Substitutions in a minibinder against a Pseudomonadota kinase

The target is a kinase from Pseudomonadota: MLMVLGGLPGTGKTTIARELAARFPCAYLRIDTIEQALIRSAALEEVGPAGYAVACELARSNLALGMSVIADCVNPLPVTREAWRAVAASTSSGLLELEIVCSDPVEHRRRVESRKADISGHVPPTWEAVARHEYEAWTTSRLVIDSAVVSASEAATLILDRPRSQAAGE

The starting minibinder is: GLEEKVKLLKQDPKKFYKELEEEYMAVPDEDKKEFLEKKIEKFRDYAEKDGDYEALPDFLLAVYGVEKKYR

Here is the predicted structure of the unmutated complex.
């Protein structure tokens, strides 16, 4: 199973992803972490698509071994969303696409402005950067989780307790 | 053709990216979105026809890289 948690910075996607990862065996792939490691270790000028490229390859490798994968990224464009779908297709894996939102704009701004760095070298974005972040509206099905309404623990429970399909005779 | 582009992507992804970048830069700005959408459609159709999705993420991320660099 590939679970892709998308959403703007400050919506709570990483908190929810960590709750999920704590509840079952999986590979947890956070693109911000991958990108900062590339920058620190290689003195790269630009990361470009490298964070997604590394994450997609690691996801494919883990899925091929039968390991579930949680991907934690903004996932802002149709092209990044389709890349994850292609990874799932390439391994004949189940796919769950999530969009994490915070429907309370005051709370969303507060979370962005109060956030502390949790990755060495990573500077969390300003509210202005988040507000102008490229993020195209979804035109495809996804599970929307509103972190203004549910806690990270509740979100993880909702995600894991979803029937993937009804039992035979449902 | 498209088979040659897929082979190039698998064998020499840096050259593939550079050629895509050059094609993108040569297209008038008002046509760049359609140019990329048509390329994506061709690669997607190729992957779906044979069930071979191995190159498709690499291609999509090359498009992402070009768009991020020059938007």
């Amino acid at each position: 199973m590939l679970m892709v948690l998308g959403g703007l910075p400050g919506t709570g996607k990483t908190t929810i992803a960590r709750e999920l990862a704590a509840r079952f065996p999986c590979a947890y792939l956070r693109i911000d972490t991958i990108e900062q490691a590339l920058i620190r270790s290689a003195a790269l000028e630009e990361v470009g698509p490298a964070g997604y490229a590394v994450a997609c390859e690691l996801a494919r490798s883990n899925l091929a071994l039968g390991m579930s994968v949680i991907a934690d990224c903004v996932n802002p464009l149709p092209v990044t969303r389709e890349a994850w779908r292609a990874v799932a297709a390439s391994t004949s894996s189940g796919l769950l696409e999530l969009e994490i939102v915070c429907s309370d704009p005051v709370e969303h701004r507060r979370r962005v402005e109060s956030r502390k760095a949790d990755i060495s070298g990573h500077v969390p974005p300003t509210w202005e950067a988040v507000a102008r972040h490229e993020y195209e509206a979804w035109t495809t099905s996804r599970l929307v989780i509103d972190s203004a309404v549910v806690s990270a623990s509740e979100a993880a429970t909702l995600i894991l307790d979803r029937p993937r399909s009804q039992a035979a005779g449902e | 053709g498209l088979e040659e582009k897929v082979k190039l992507l698998k064998q020499d992804p840096k050259k593939f990216y550079k050629e895509l970048e050059e094609e993108y830069m040569a297209v008038p700005d008002e046509d760049k979105k359609e140019f990329l959408e048509k390329k994506i459609e061709k690669f997607r159709d190729y992957a779906e026809k044979d069930g071979d999705y191995e190159a498709l993420p690499d291609f999509l991320l090359a498009v992402y890289g070009v768009e991020k660099k020059y938007r």

All structures and binding effects described here are computed, not measured.

The first step changes the binder's Tyr53 to Gln, Leu61 to Val and Glu67 to Asp, and predicted binding is far worse. In the starting design, Tyr53 rests on target Ala89 and Ser90, and Leu61 fits among target Tyr52, Ala53, Cys56 and Ala83. Valine may be too short for that patch, but the model cannot place this variant reliably. The starting design remains the parent, the one that receives the next substitutions.

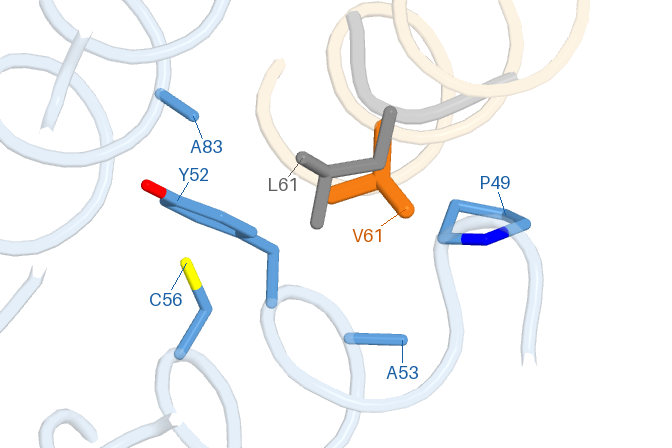
Leu61 to Val, with the old side chain gray, the new one orange and target residues, including Tyr52, Ala53, Cys56 and Ala83, blue. The close-ups each come from a single predicted structure, whose polar contacts are dashed; some don't hold up in repeat predictions, and the text doesn't count them.

Changing Asp58 to Tyr and Leu60 to Phe makes the design far less likely to bind, by the model. Tyr58 replaces a like-charge approach to target Glu57 with a hydrogen bond, while Phe60 keeps target Glu82 and Ala83 and trades Val79 for Ala86. These contacts look reasonable and do not explain the loss.

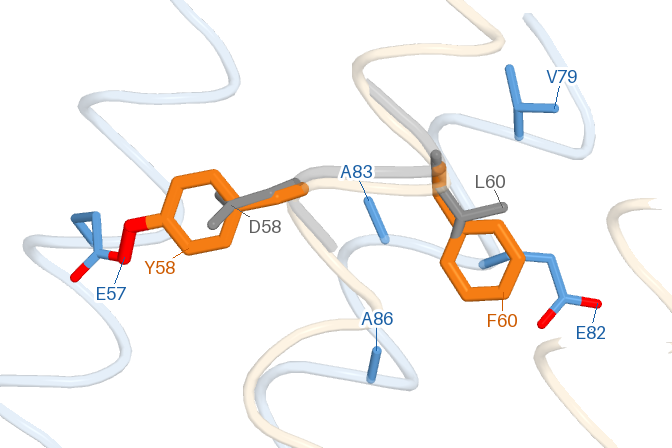
Leu60 to Phe and Asp58 to Tyr, with target Glu57, Val79, Glu82, Ala83 and Ala86.

With Gln11 to Glu, Glu54 to Asp and Glu67 to Ile, the design is predicted to bind better. Asp54 keeps a backbone hydrogen bond to target Arg60 and adds a salt bridge. Where Glu67 only grazes target Val79, Ile67 lies against both Leu77 and Val79, a natural match of nonpolar side chains. Binder Arg71 also pairs with target Glu136, while position 11 has no lasting contact. No substitution can be credited alone, and all three enter the new parent.

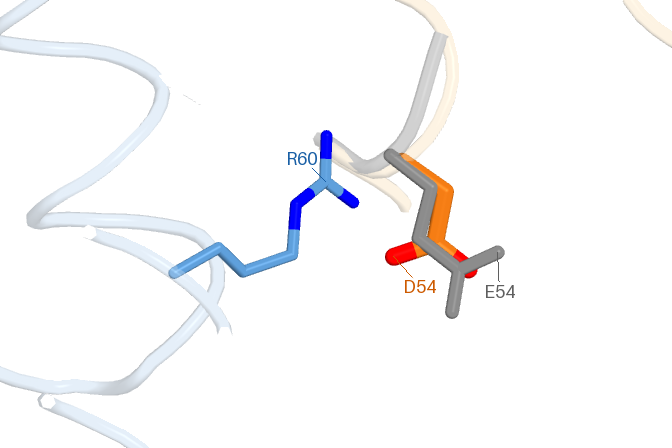
Glu54 to Asp beside target Arg60.

Asp54 to Glu with Lys68 to Ile leaves predicted binding about the same, so the parent stays. Ile68 gives up a hydrogen bond to the backbone of target Gly48 but reaches Pro49. The salt bridges to target Arg60 and Glu136 disappear, as does the contact of Ile67 with target Leu77. Either the new packing compensates, or these contacts matter little.

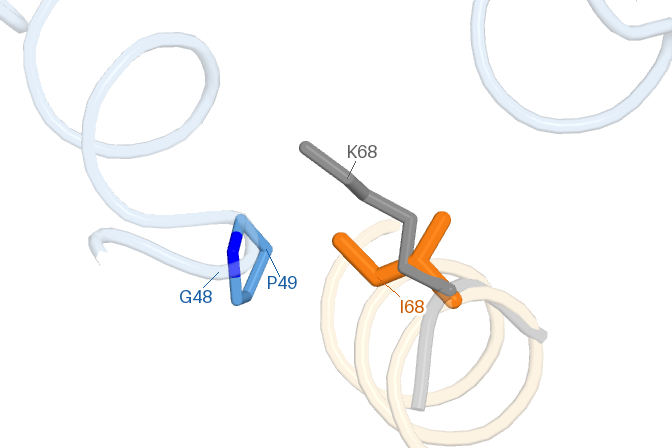
Lys68 to Ile beside target Gly48 and Pro49.

Next come Glu22 to Ala and Lys38 to Glu, and the model rates binding as far less likely. Neither position holds a target contact before or after, yet binder Asp54 loses both its links to target Arg60. An indirect effect on the binder's fold or placement is possible, though the contacts do not show how.

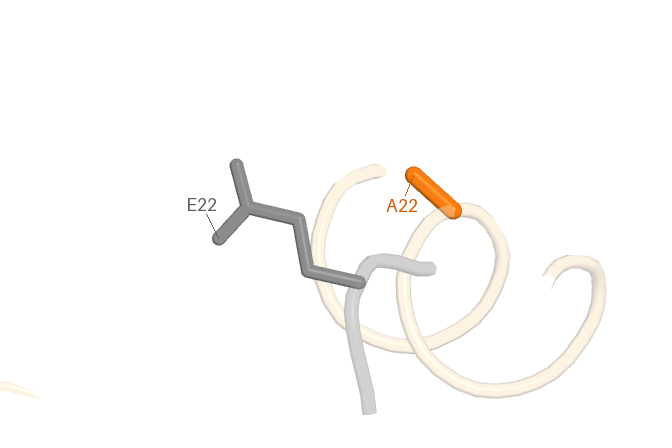
Glu22 to Ala, with the old binder laid onto the new pose and no target residue near enough to draw.

Arg44 to Lys and Tyr64 to Leu give a design predicted to bind worse. Lys44 preserves the salt bridge to target Glu82. The parent's Tyr64 spans target Pro49, Tyr52, Leu77, Val79 and Thr80, whereas leucine misses Leu77, and binder Leu61 also loses target Cys56 and Ala83. A broad ring probably fills this largely nonpolar surface better.

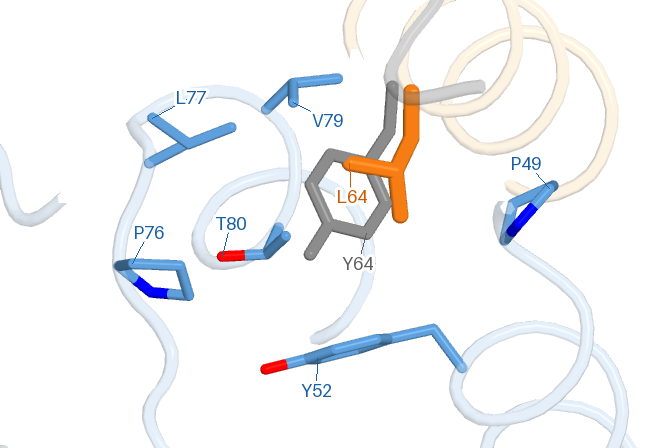
Tyr64 to Leu among target Pro49, Tyr52, Leu77, Val79 and Thr80.

The next step combines Tyr53 to His, Pro57 to Tyr and Leu60 to Lys, and predicted binding falls sharply. His53 leaves target Ala89 and Ser90, Tyr57 trades target Val87 for Ala83, and Asp54 releases target Arg60. Lys60 forms a salt bridge with target Glu82 but abandons Ala83. New charge pairs, including others with target Glu35 and Glu46, apparently cannot make up for the disruption.

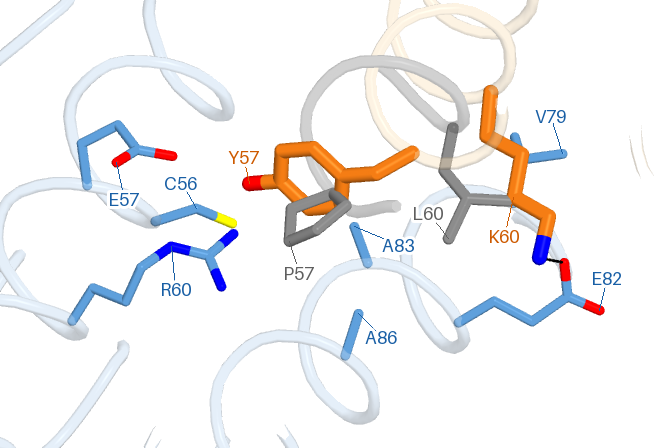
Pro57 to Tyr and Leu60 to Lys, with target Arg60, Val79, Glu82, Ala83 and Ala86.

Ile40 to Thr, Leu60 to Tyr and Tyr64 to Asp make binding much less likely, by the model. Position 40 stays marginal, and Tyr60 widens its reach on the target. Asp64, however, retains only target Pro49, and Arg71 loses target Glu136. A small, charged group on the nonpolar patch is a plausible cause, although it is not tested alone.

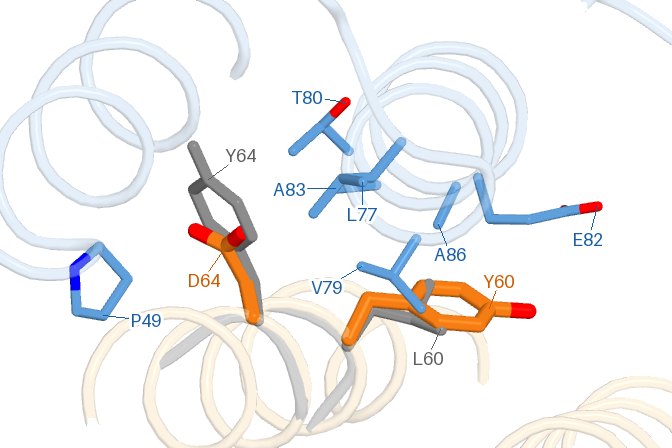
Tyr64 to Asp and Leu60 to Tyr, with target Pro49, Leu77, Val79, Glu82 and Ala83.

After Tyr64 to His, Ile67 to Phe and Arg71 to Gln, the design is predicted to bind far worse. In the parent, Tyr64 and Ile67 share target Leu77 and Val79, while Arg71 pairs with target Glu134 and Glu136. No dependable arrangement emerges for the variant, so its contacts cannot be compared.

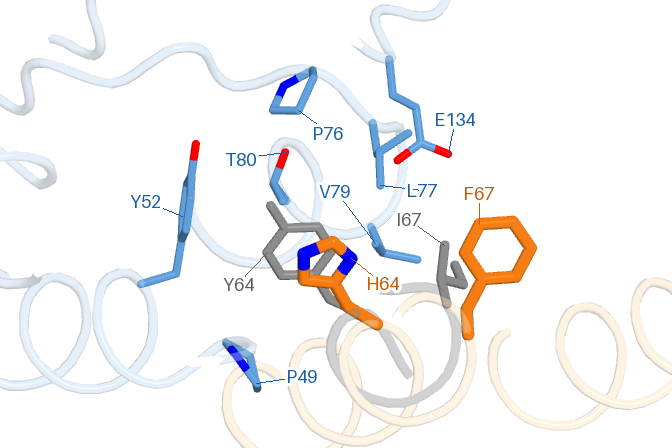
Tyr64 to His and Ile67 to Phe, with target Pro49, Tyr52, Leu77, Val79 and Glu134.

Pairing Arg44 to Thr with Tyr64 to Phe greatly worsens predicted binding. Phe64 touches the same target residues as tyrosine, while Thr44 loses the salt bridge to target Glu82. This suggests that the long, positive side chain matters, though the missing tyrosine hydroxyl may also count.

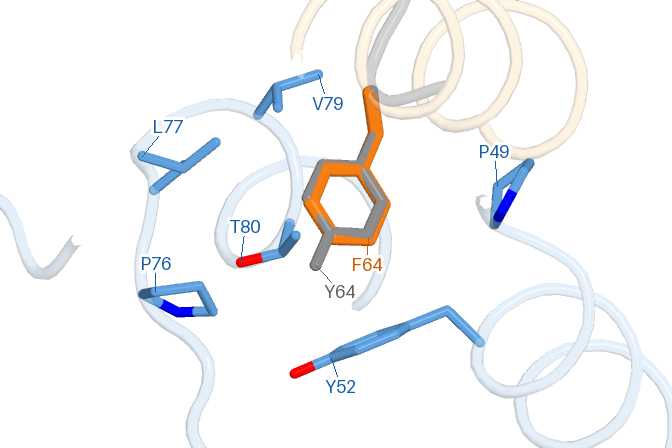
Tyr64 to Phe among target Pro49, Tyr52, Leu77, Val79 and Thr80.

Glu41 to Asp and Pro57 to Thr make the design more likely to bind, by the model. Position 41 has no stable target contact, and position 57 moves from target Ala86 and Val87 to Cys56. Binder Arg44, Tyr53 and Asp54 gain packing against target Glu82, Ala86 and Arg60 respectively, though Asp54 loses its backbone hydrogen bond. Proline constrains a helix, so a small replacement may let this one settle more closely. Both substitutions pass into the new parent.

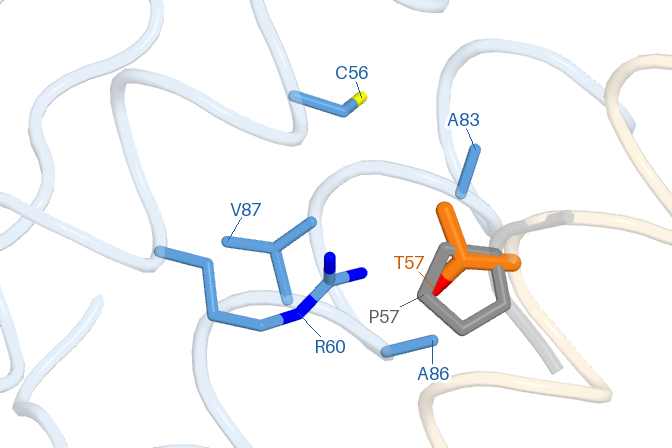
Pro57 to Thr, with target Cys56, Arg60, Ala86 and Val87.

With Tyr53 to Val, Tyr64 to Arg and Arg71 to Leu, predicted binding is far worse. Both tyrosines cover target surface in the parent, whereas Arg71 now only brushes target Glu134. Losing the rings and bringing charge to a nonpolar patch may be responsible, but the modelled complex is too uncertain to tell.

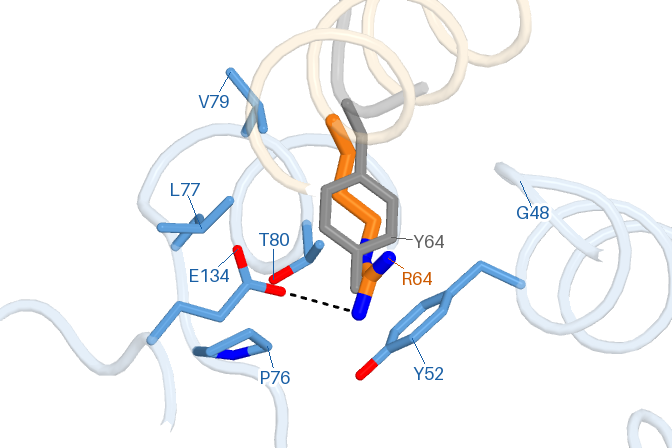
Tyr64 to Arg, with target Tyr52, Leu77, Val79 and Thr80.

Leu56 to Tyr and Tyr64 to His lower the modelled likelihood of binding. Tyr56 stays on target Ala86 and adds a hydrogen bond to Glu82. His64 misses target Leu77, and binder Leu61 slips off target Cys56 and Ala83. The same losses accompany leucine at position 64, hinting that a larger ring helps seat the neighboring helical turn.

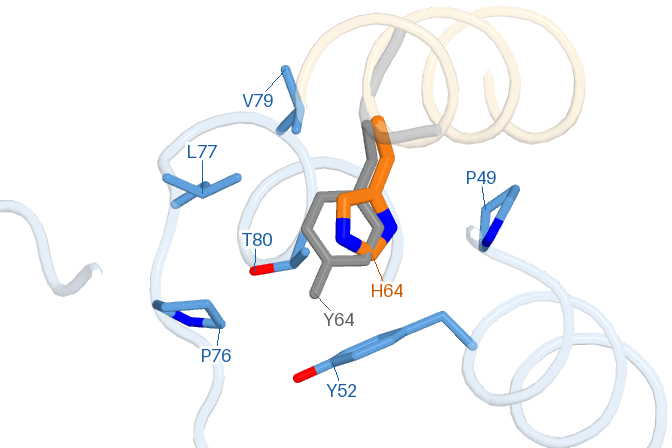
Tyr64 to His among target Pro49, Tyr52, Leu77, Val79 and Thr80.

A design carrying Tyr53 to His, Leu61 to Asn and Lys69 to Pro is predicted to bind much worse. His53 loses target Ala86, and polar Asn61 keeps only target Ala53 from the leucine's patch. Pro69 may distort the helix, since adjacent Lys68 loses its hydrogen bond to target Gly48. Any of these could outweigh the new contacts of binder Tyr70 with target Val47 and Pro49.

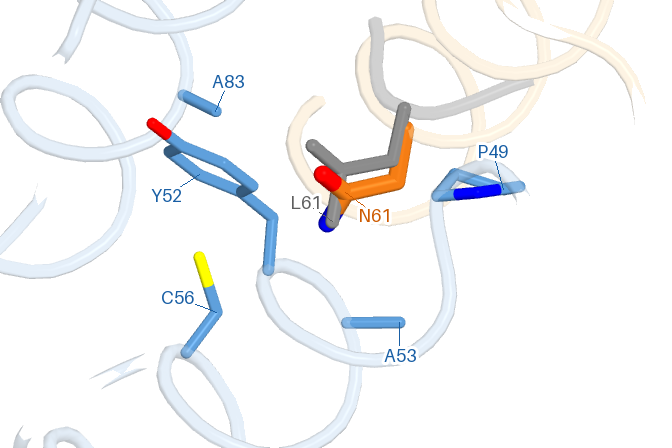
Leu61 to Asn, with target Tyr52, Ala53, Cys56 and Ala83.

Tyr53 to Asp and Asp54 to Glu make little difference to predicted binding, and the parent is retained. Asp53 still lies against target Ala86, Ala89 and Ser90, and Glu54 keeps the salt bridge to target Arg60. Position 53 therefore seems not to need a ring, and either acid appears to serve at 54.

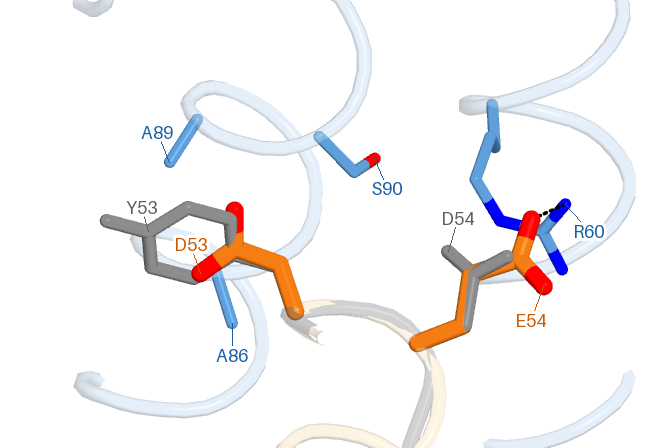
Tyr53 to Asp and Asp54 to Glu, with target Arg60, Ala86, Ala89 and Ser90.

Changing Arg44 to Met, Leu56 to Ala and Tyr64 to Phe leaves the design less likely to bind, by the model. Uncharged Met44 loses target Glu82, and Ala56 scarcely reaches target Ala86. Phe64 again keeps the ring's contacts, although Leu61 loses target Cys56. The broken salt bridge is again a suspect, but it is not separated from the other changes.

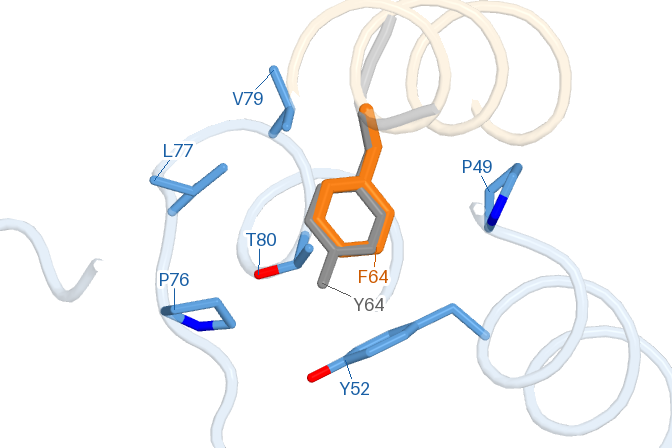
Tyr64 to Phe, with target Pro49, Tyr52, Leu77, Val79 and Thr80.

For Leu56 to Val, Lys68 to Arg and Arg71 to Asp, the prediction is worse binding. Val56 still meets target Ala86, and Arg68 preserves lysine's salt bridge to target Glu35 and hydrogen bond to Gly48. Asp71 brings negative charge near target Glu134, and Arg44 loses its packing against target Glu82. Repulsion is a reasonable, though unproven, explanation.

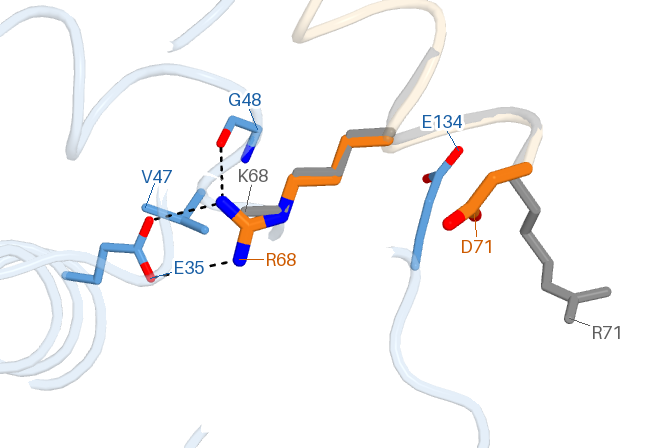
Lys68 to Arg and Arg71 to Asp, with target Glu35, Val47, Gly48 and Glu134.

The best design overall carries Gln11 to Glu, Glu41 to Asp, Glu54 to Asp, Pro57 to Thr and Glu67 to Ile. It is predicted to bind far better than the start, with a confidently modelled interface.

Its sequence is: GLEEKVKLLKEDPKKFYKELEEEYMAVPDEDKKEFLEKKIDKFRDYAEKDGDYDALTDFLLAVYGVIKKYR

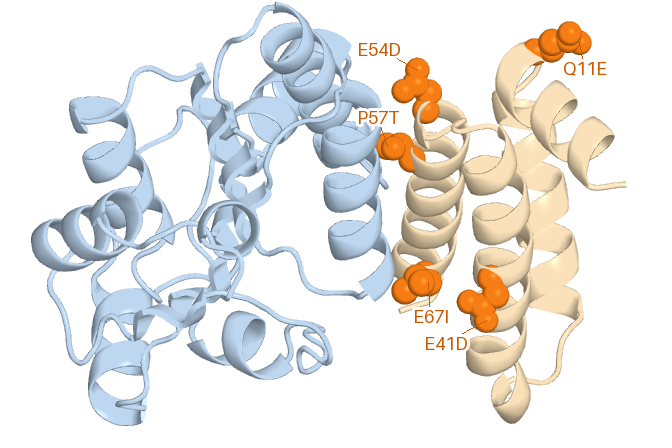
The final complex, with the target pale blue, the binder pale orange and side chains that differ from the start as orange spheres.

The predictions favor a binder helix that lays nonpolar side chains along this target. Leu60 covers target Val79, Glu82 and Ala83, Leu61 meets target Tyr52, Ala53, Cys56 and Ala83, and Tyr64 spans target Pro49, Tyr52, Leu77, Val79 and Thr80. Leu56, Thr57 and Ile67 extend that face to target Ala86, Cys56 and Leu77 respectively. Around it, the favored designs offer complementary charge: Arg44 for target Glu82 and an acid at 54 for target Arg60. Binder positions 53 and 68 appear more tolerant.

Because the substitutions come in groups, the cautions are inferences. The predictions argue against smaller or more polar residues at binder positions 61 and 64, aromatic or charged ones at 60, a neutral residue at 44, proline within the contact helix and an acid near target Glu134. They favor keeping the central packing intact over adding polar contacts at its expense.